Side-chain replacements in a nanobody against a Trm112p-like protein

The starting design is a 114-residue nanobody modelled against a Trm112p-like protein from Roseimaritima. All structures and effects on binding described here come from computation, and none has been measured.

Target sequence: MIDQELLALIRCPITNQPLKQASDDLVSRCNQGVTAGTLQDRGQRAVTEPIEQLLVTEDQQWGYPVRSEIPTLIPDWAIELAAMPAE

Starting nanobody: QVQLQESGGGLVQAGGSLRLSCAASGSISSDSIMGWYRQAPGKQREFVAISILSVLYPAGSVKGRFTISRDNAKNTVYLQMNSLEPEDTAVYYCNVLADRREYWGQGTQVTVSA

Computed backbone of the complex, before any changes:
Amino acid sequence: MIDQELLALIRCPITNQPLKQASDDLVSRCNQGVTAGTLQDRGQRAVTEPIEQLLVTEDQQWGYPVRSEIPTLIPDWAIELAAMPAE
Amino acid sequence: QVQLQESGGGLVQAGGSLRLSCAASGSISSDSIMGWYRQAPGKQREFVAISILSVLYPAGSVKGRFTISRDNAKNTVYLQMNSLEPEDTAVYYCNVLADRREYWGQGTQVTVSA
Repeated sequence: MIDQELLALIRCPITNQPLKQASDDLVSRCNQGVTAGTLQDRGQRAVTEPIEQLLVTEDQQWGYPVRSEIPTLIPDWAIELAAMPAE
Repeated sequence: QVQLQESGGGLVQAGGSLRLSCAASGSISSDSIMGWYRQAPGKQREFVAISILSVLYPAGSVKGRFTISRDNAKNTVYLQMNSLEPEDTAVYYCNVLADRREYWGQGTQVTVSA
């Protein structure tokens, strides 16, 4: 689980929006795409590793996986959440 | 492609200080993520400090004692460790996320004697 103090200090590198923890439902939806091979990052590479924690912008446009307890705040690794199919 | 060289570990008495360095060889962008982790014998690797997007953040367990800094011109991250305690004894690892990959250093031993 990401440290809440760190979460308050970081911002989306694309939009400069604050970030928050994604809901379990959103993480599950992303992982369905990981399993299906259909979830892509902004750099147009398939996301192949399961997501345990995801940080999202307030408008839920961009998501950033947390890996090794740190957020992967690299623009090309961002997941475009608005492009995901609705439930 | 990216190789990491840690240095600065060693043996120190409690209350002492050490400064770790991790130099990344090769080309990495200034928006790469660099950080420090540690693993004590019989324990899981734990997060120590991270440099993300100009944010320099020590973990709560070492806040006030450890300071992370970064020199982008040299692709080097530093960990200044003050007021060391025997509980800080561990192998310290540099971690870099760059070029769509995660890189780990070989680790440097820090031993804090009572």

Residues are numbered sequentially along each chain, not by an antibody scheme. The nanobody sits over a largely hydrophobic target loop, S68 to I74, covering it with I33 of CDR1, framework Y37 and F47, and I50, I52 and L53 of CDR2. On one side, binder V55 and Y57 meet the target's N-terminal helix, and K63 forms a salt bridge with target E5. On the other, L97 and R100 of CDR3 reach the area around target W77.

1. D99N, in CDR3, is predicted to be harmless but brings no gain, so the starting design is kept. Neither side chain touches the target steadily, which may be why removing the charge matters little.

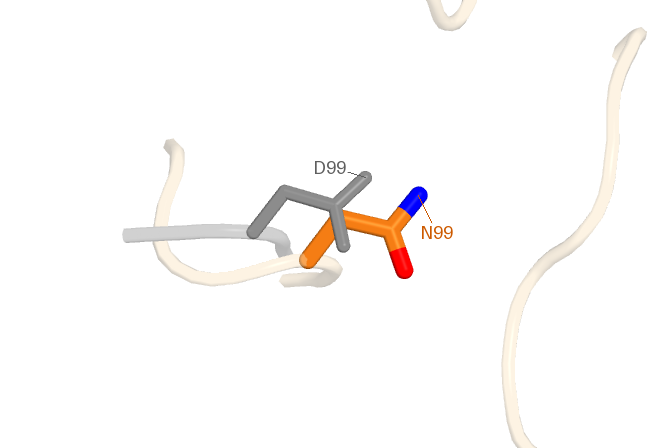
D99N, with the old side chain gray and the new one orange; target residues, blue in close-ups, are too distant to appear here. Dashes in these pictures mark polar contacts in a single prediction; the description keeps to bonds found in a majority of the models.

2. With R100W/R101M/E102Q, the modelled interaction gets weaker, and the mutant is dropped. Binder R100 had made salt bridges with target D41 and D76, while its two CDR3 neighbours made little contact. The mutant cannot be placed reliably. Losing the bridges is a plausible cause, but the replacements cannot be judged separately.

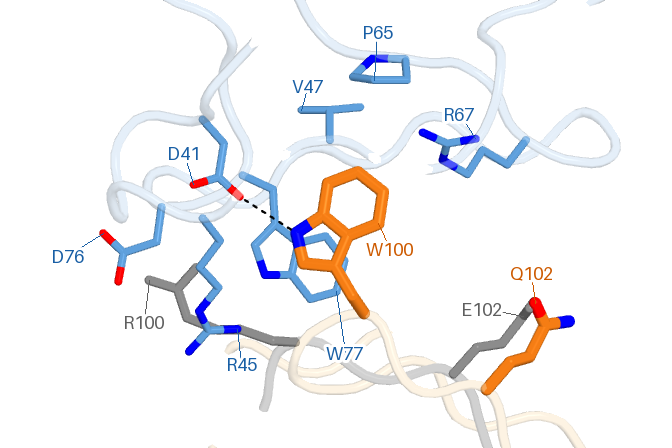
R100W and E102Q, with target residues including D41, R45, D76 and W77.

3. R100H alone leaves the modelled interaction about as strong as before and is not kept. Histidine gives up the salt bridges, but still lies against target R45, D76 and W77 and hydrogen-bonds to W77. It also takes away a full positive charge beside target R45, so gains and losses may cancel.

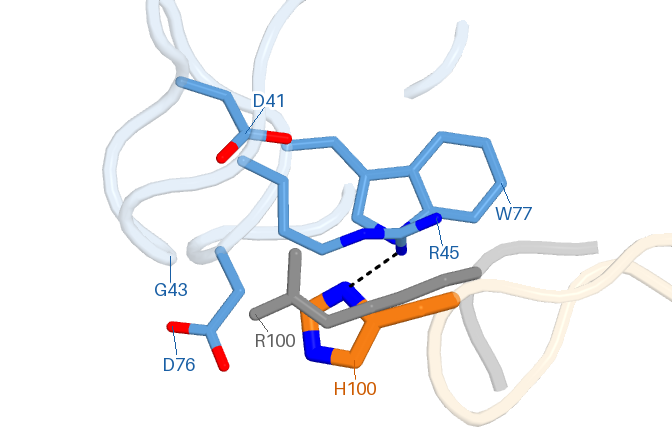
R100H among target D41, G43, R45, D76 and W77.

4. The modelled interface improves with L97M/D99N/R100H, which becomes the best design so far. Binder M97 keeps leucine's contact with target W77 but not with T72, and H100 now hydrogen-bonds to target R45. The other two replacements were neutral singly, which points to the flexible methionine or to the combination; L97M is not tested alone.

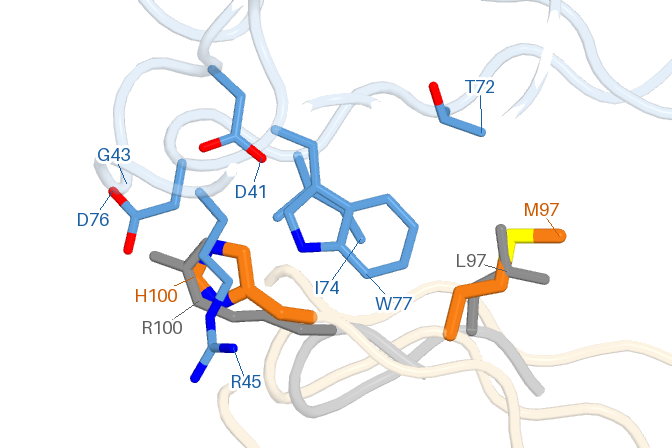
R100H and L97M, with target residues including R45, T72, D76 and W77.

5. I52N/V55M/A98D is predicted to be harmful and is discarded. In CDR2, N52 loses isoleucine's packing against target P71 and L73, and M55 loses valine's against target L9. CDR3 position 98 only grazes target W77 either way. The nanobody shifts, and its Y57 lets go of target D3 and E5. A polar residue in a hydrophobic patch may be part of the problem.

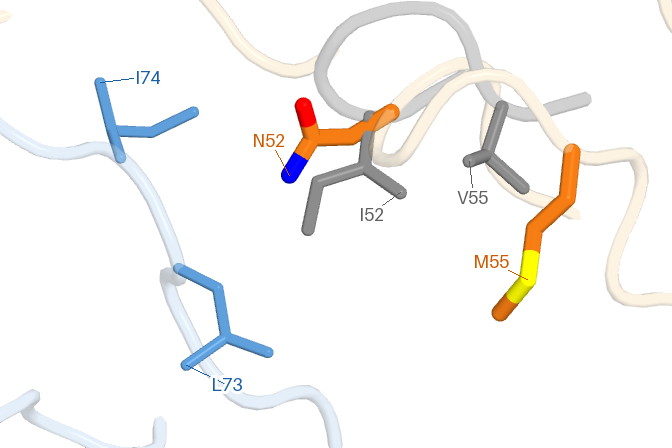
I52N and V55M near target L73 and I74, with the old binder laid onto the new pose.

6. I33R, in CDR1, makes the modelled interaction weaker, so isoleucine stays. Arginine hydrogen-bonds to the backbone of target R67, I70 and P71, but abandons the packing against target T72 and I74. The new bonds apparently do not repay the lost fit and the cost of bringing a charge onto this loop.

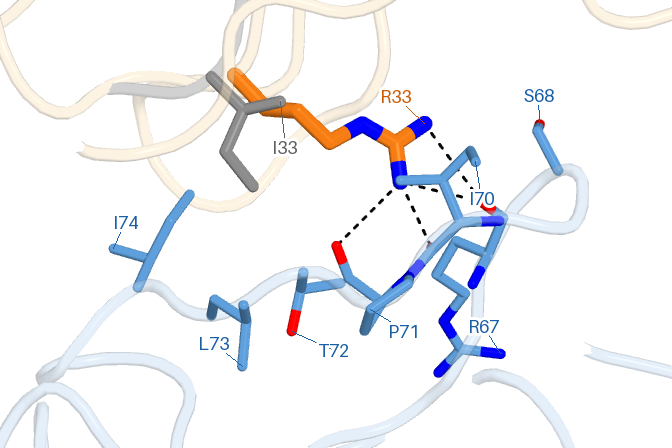
I33R beside target R67, S68 and I70 to I74.

7. With H100L, the modelled interface deteriorates sharply, and histidine is retained. Leucine still rests against target R45 but cannot hydrogen-bond to it. Since arginine and histidine served about equally, this charged corner of the target seems to need a partner capable of polar contacts.

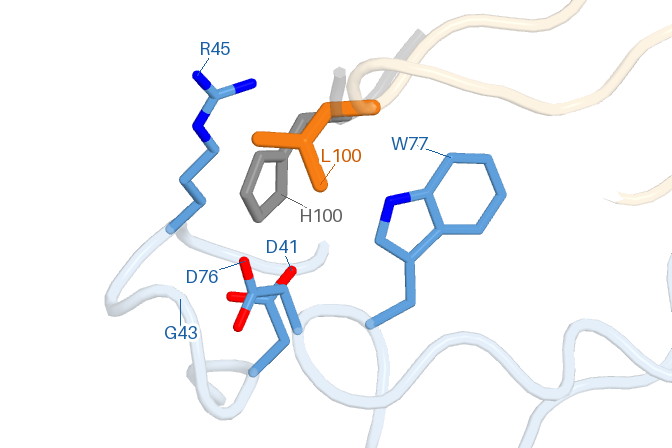
H100L among target D41, G43, R45, D76 and W77.

8. I33L is predicted to be very harmful and is rejected. Where isoleucine had fitted against target T72 and I74, the mutant finds no dependable binding position, so there are no new contacts to interpret. The two residues are similar in size and hydrophobicity, suggesting that isoleucine's branching near the backbone matters, either for the fit or for shaping CDR1.

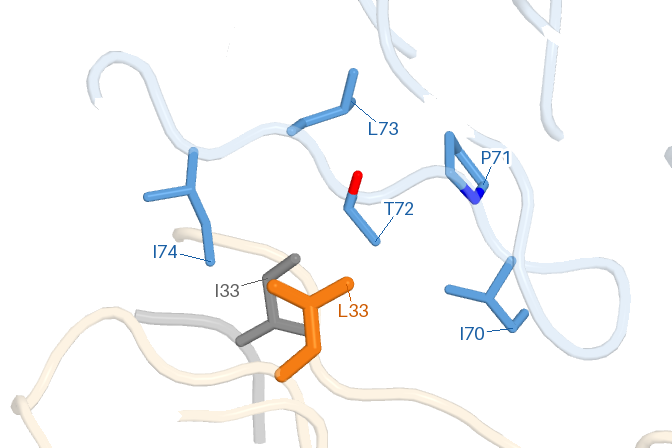
I33L beside target I70, P71, T72, L73 and I74.

9. The modelled interaction gets much weaker with I50Y/Y57K/H100W, which is set aside. The original residues engaged separate parts of the target: I70, the N-terminal helix and R45, respectively. With all of them altered, the nanobody's placement is uncertain, and no single replacement can be blamed.

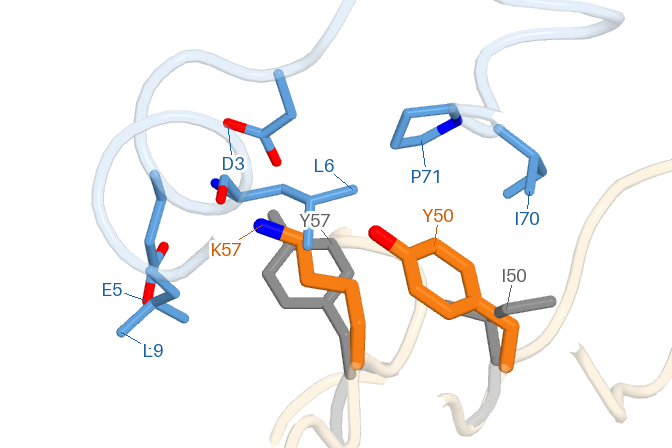
Y57K and I50Y laid onto the earlier design's pose, with target D3, E5, L6, L9, I70 and P71.

10. Y57F is predicted to be harmless, though without benefit, and tyrosine stays. Phenylalanine loses the hydrogen bond to target D3 but preserves the ring's contacts with target D3, E5, L6 and L9. The hydroxyl therefore looks dispensable.

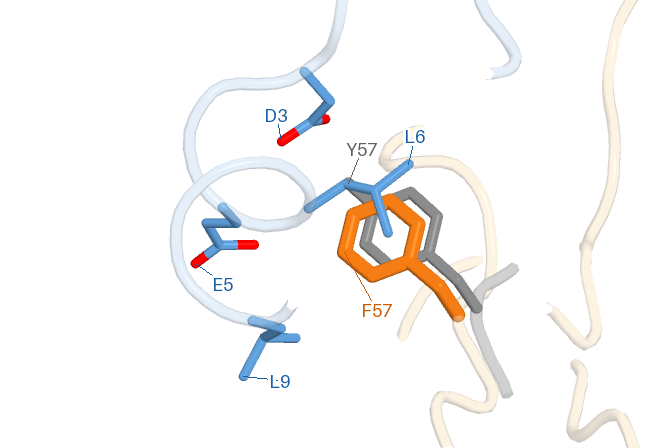
Y57F with target D3, E5, L6 and L9.

11. V55I makes the modelled interaction stronger and joins the best design so far. Valine touched target L9, whereas isoleucine, one carbon larger, also reaches target I10. The gain probably comes from covering more hydrophobic surface at the end of the helix while keeping valine's branched shape.

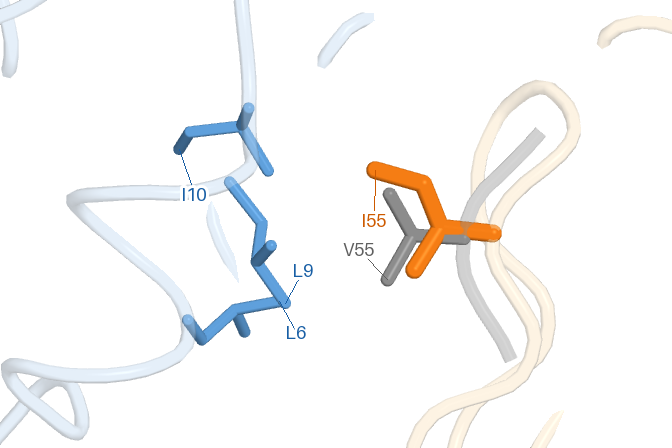
V55I with target L6, L9 and I10.

12. Y57I causes the modelled interface to deteriorate greatly and is dropped. Of tyrosine's partners, isoleucine keeps only target L6, and binder I55 also loses target L9 and I10. Taken with Y57F, this suggests that a broad aromatic ring is needed to span the helix and hold CDR2 against it.

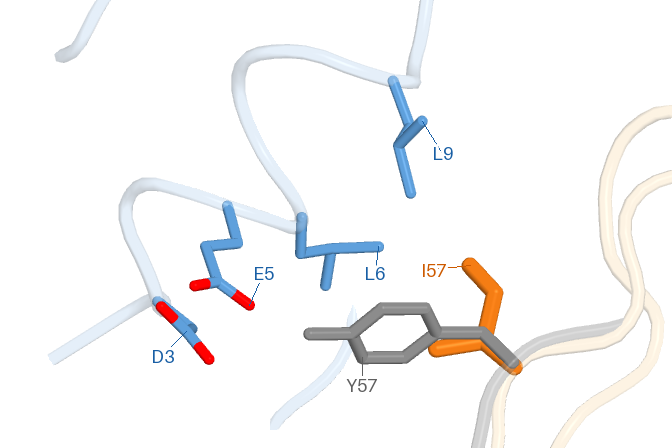
Y57I with target D3, E5, L6 and L9.

13. N99A is predicted to be harmful, so asparagine remains. Both side chains merely brush the target, and their own contacts do not explain the result. The effect may be indirect: although some contacts form elsewhere, binder I52, L53 and I55 lose target P71, L73 and L9, respectively.

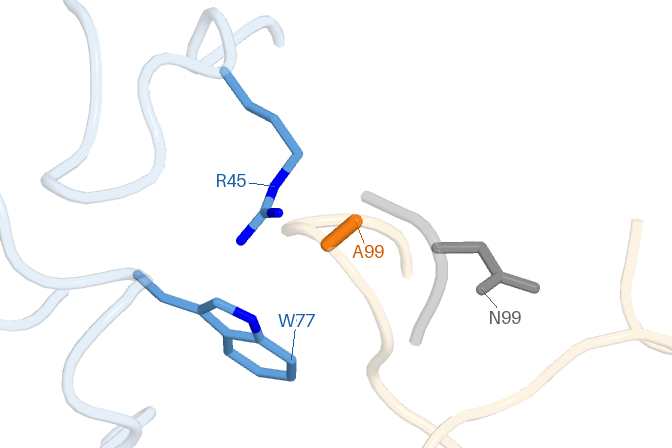
N99A near target R45 and W77, with the old binder laid onto the new pose.

14. S54T leaves the modelled interface essentially unchanged and is not adopted. Although its CDR2 neighbours touch the target, neither serine nor threonine does so consistently, and the added methyl group seems to have nothing to meet.

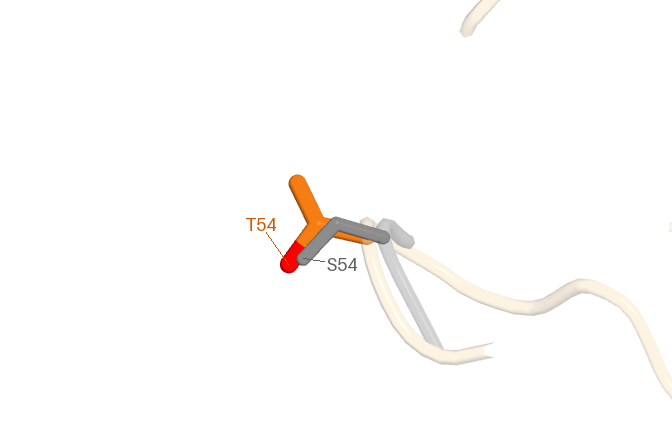
S54T, with no target residue close enough to be drawn.

15. E102Q, in CDR3, is predicted to be neutral, and glutamate stays. Both side chains hydrogen-bond to target S68. An amide can partner a serine much as a carboxylate can, so the charge appears unnecessary.

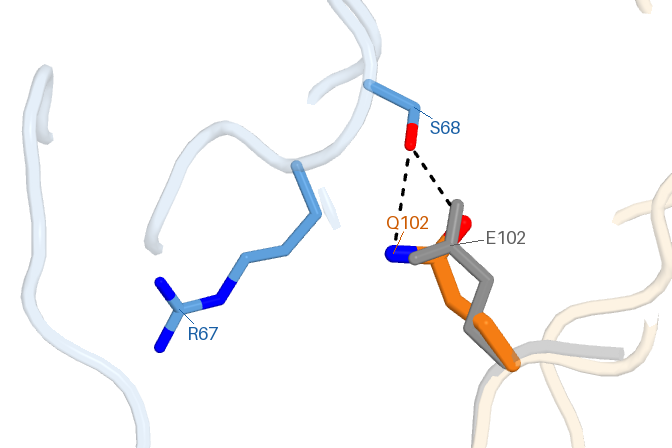
E102Q beside target R67 and S68.

16. With I52L, the modelled interaction holds steady, and the best design so far is unchanged. Leucine covers target P71 and L73 just as isoleucine does. The swap that was so costly at binder position 33 is tolerated here, so whether a replacement is conservative depends on its site.

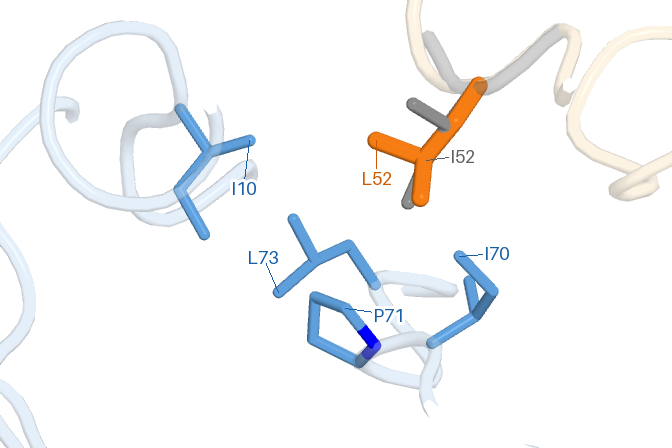
I52L with target I10, I70, P71 and L73.

17. S32M/I50L/H100T makes the modelled interaction far weaker and is discarded. Binder M32 has no lasting target contact and L50 still meets target I70, but the short T100 loses the hydrogen bond and packing with target R45. Given H100L, position 100 is the likeliest cause, though this mutant does not isolate it.

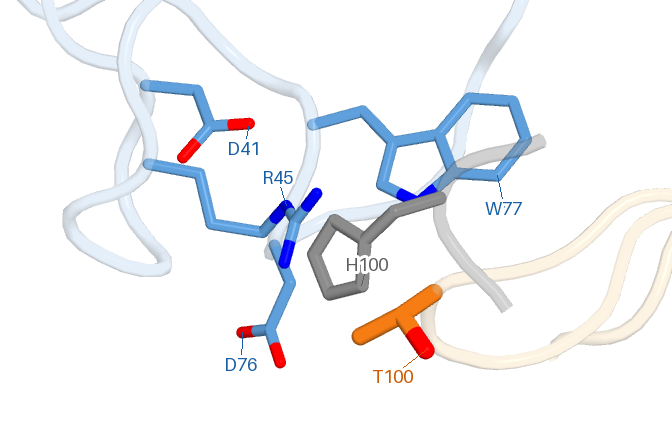
H100T with target D41, R45, D76 and W77.

18. The modelled interface deteriorates severely with I52Y/Y57P/N99Y, and none of these is kept. Binder Y52 hydrogen-bonds to the backbone of target P71, and Y99 to target D41. However, the nanobody moves, P57 makes none of the ring's former contacts, and I55 comes off target L9 and I10. The added bonds seem unable to offset releasing the helix.

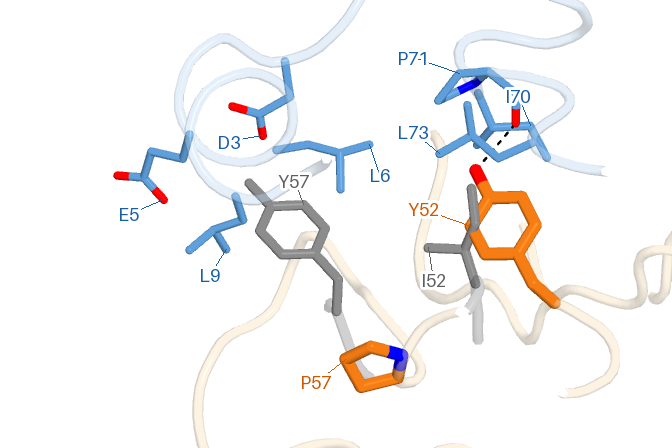
I52Y and Y57P with target D3, E5, L6, L9, I70, P71 and L73.

19. P58A, in CDR2, is predicted to be helpful and is carried forward. Neither residue has a stable contact with the target, so direct packing does not explain the gain. Across the interface, binder H100 now lies against target W77 and hydrogen-bonds to it. Removing proline's backbone constraint may let the nanobody settle differently.

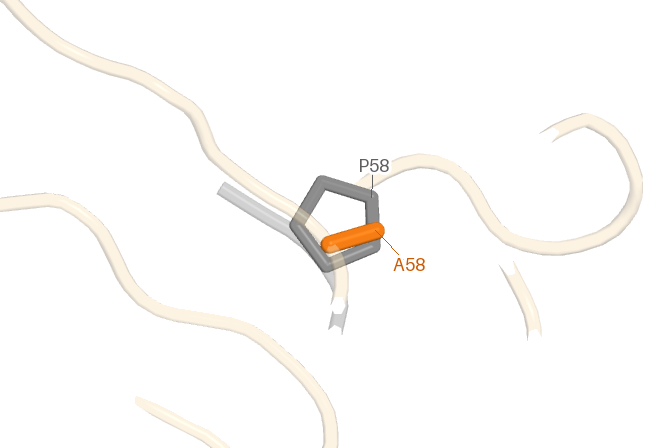
P58A, with no target residue close enough to be drawn.

The best design overall carries V55I/P58A/L97M/D99N/R100H. Its interface is predicted with confidence, and its modelled interaction is much stronger than that of the starting design.

Final nanobody: QVQLQESGGGLVQAGGSLRLSCAASGSISSDSIMGWYRQAPGKQREFVAISILSILYAAGSVKGRFTISRDNAKNTVYLQMNSLEPEDTAVYYCNVMANHREYWGQGTQVTVSA

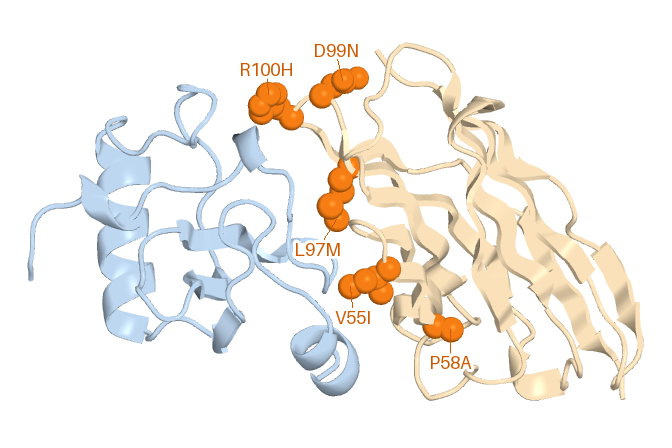
The final complex, with the target pale blue, the binder pale orange and the side chains that differ from the start as orange spheres.

For this target, the predictions favor a closely fitted hydrophobic centre over its I70 to I74 loop, supplied by binder I33, F47, I50, I52 and L53. Position 33 prefers isoleucine to both alternatives tried, while 52 also accepts leucine. Against the target's N-terminal helix, they favor isoleucine at binder position 55 and an aromatic ring at 57, followed by alanine rather than proline at 58.

Near target R45 and W77, the favored binder combination is M97, N99 and H100, with position 100 apparently needing both reach and the ability to hydrogen-bond. Polar contacts complete the rim: binder K63 pairs with target E5, and binder Y37 and E102 with target S68, where glutamine at 102 does as well. The predictions argue against arginine or leucine at 33, losing the ring at 57, alanine at 99, a purely hydrophobic residue at 100, and trading established packing for extra hydrogen bonds.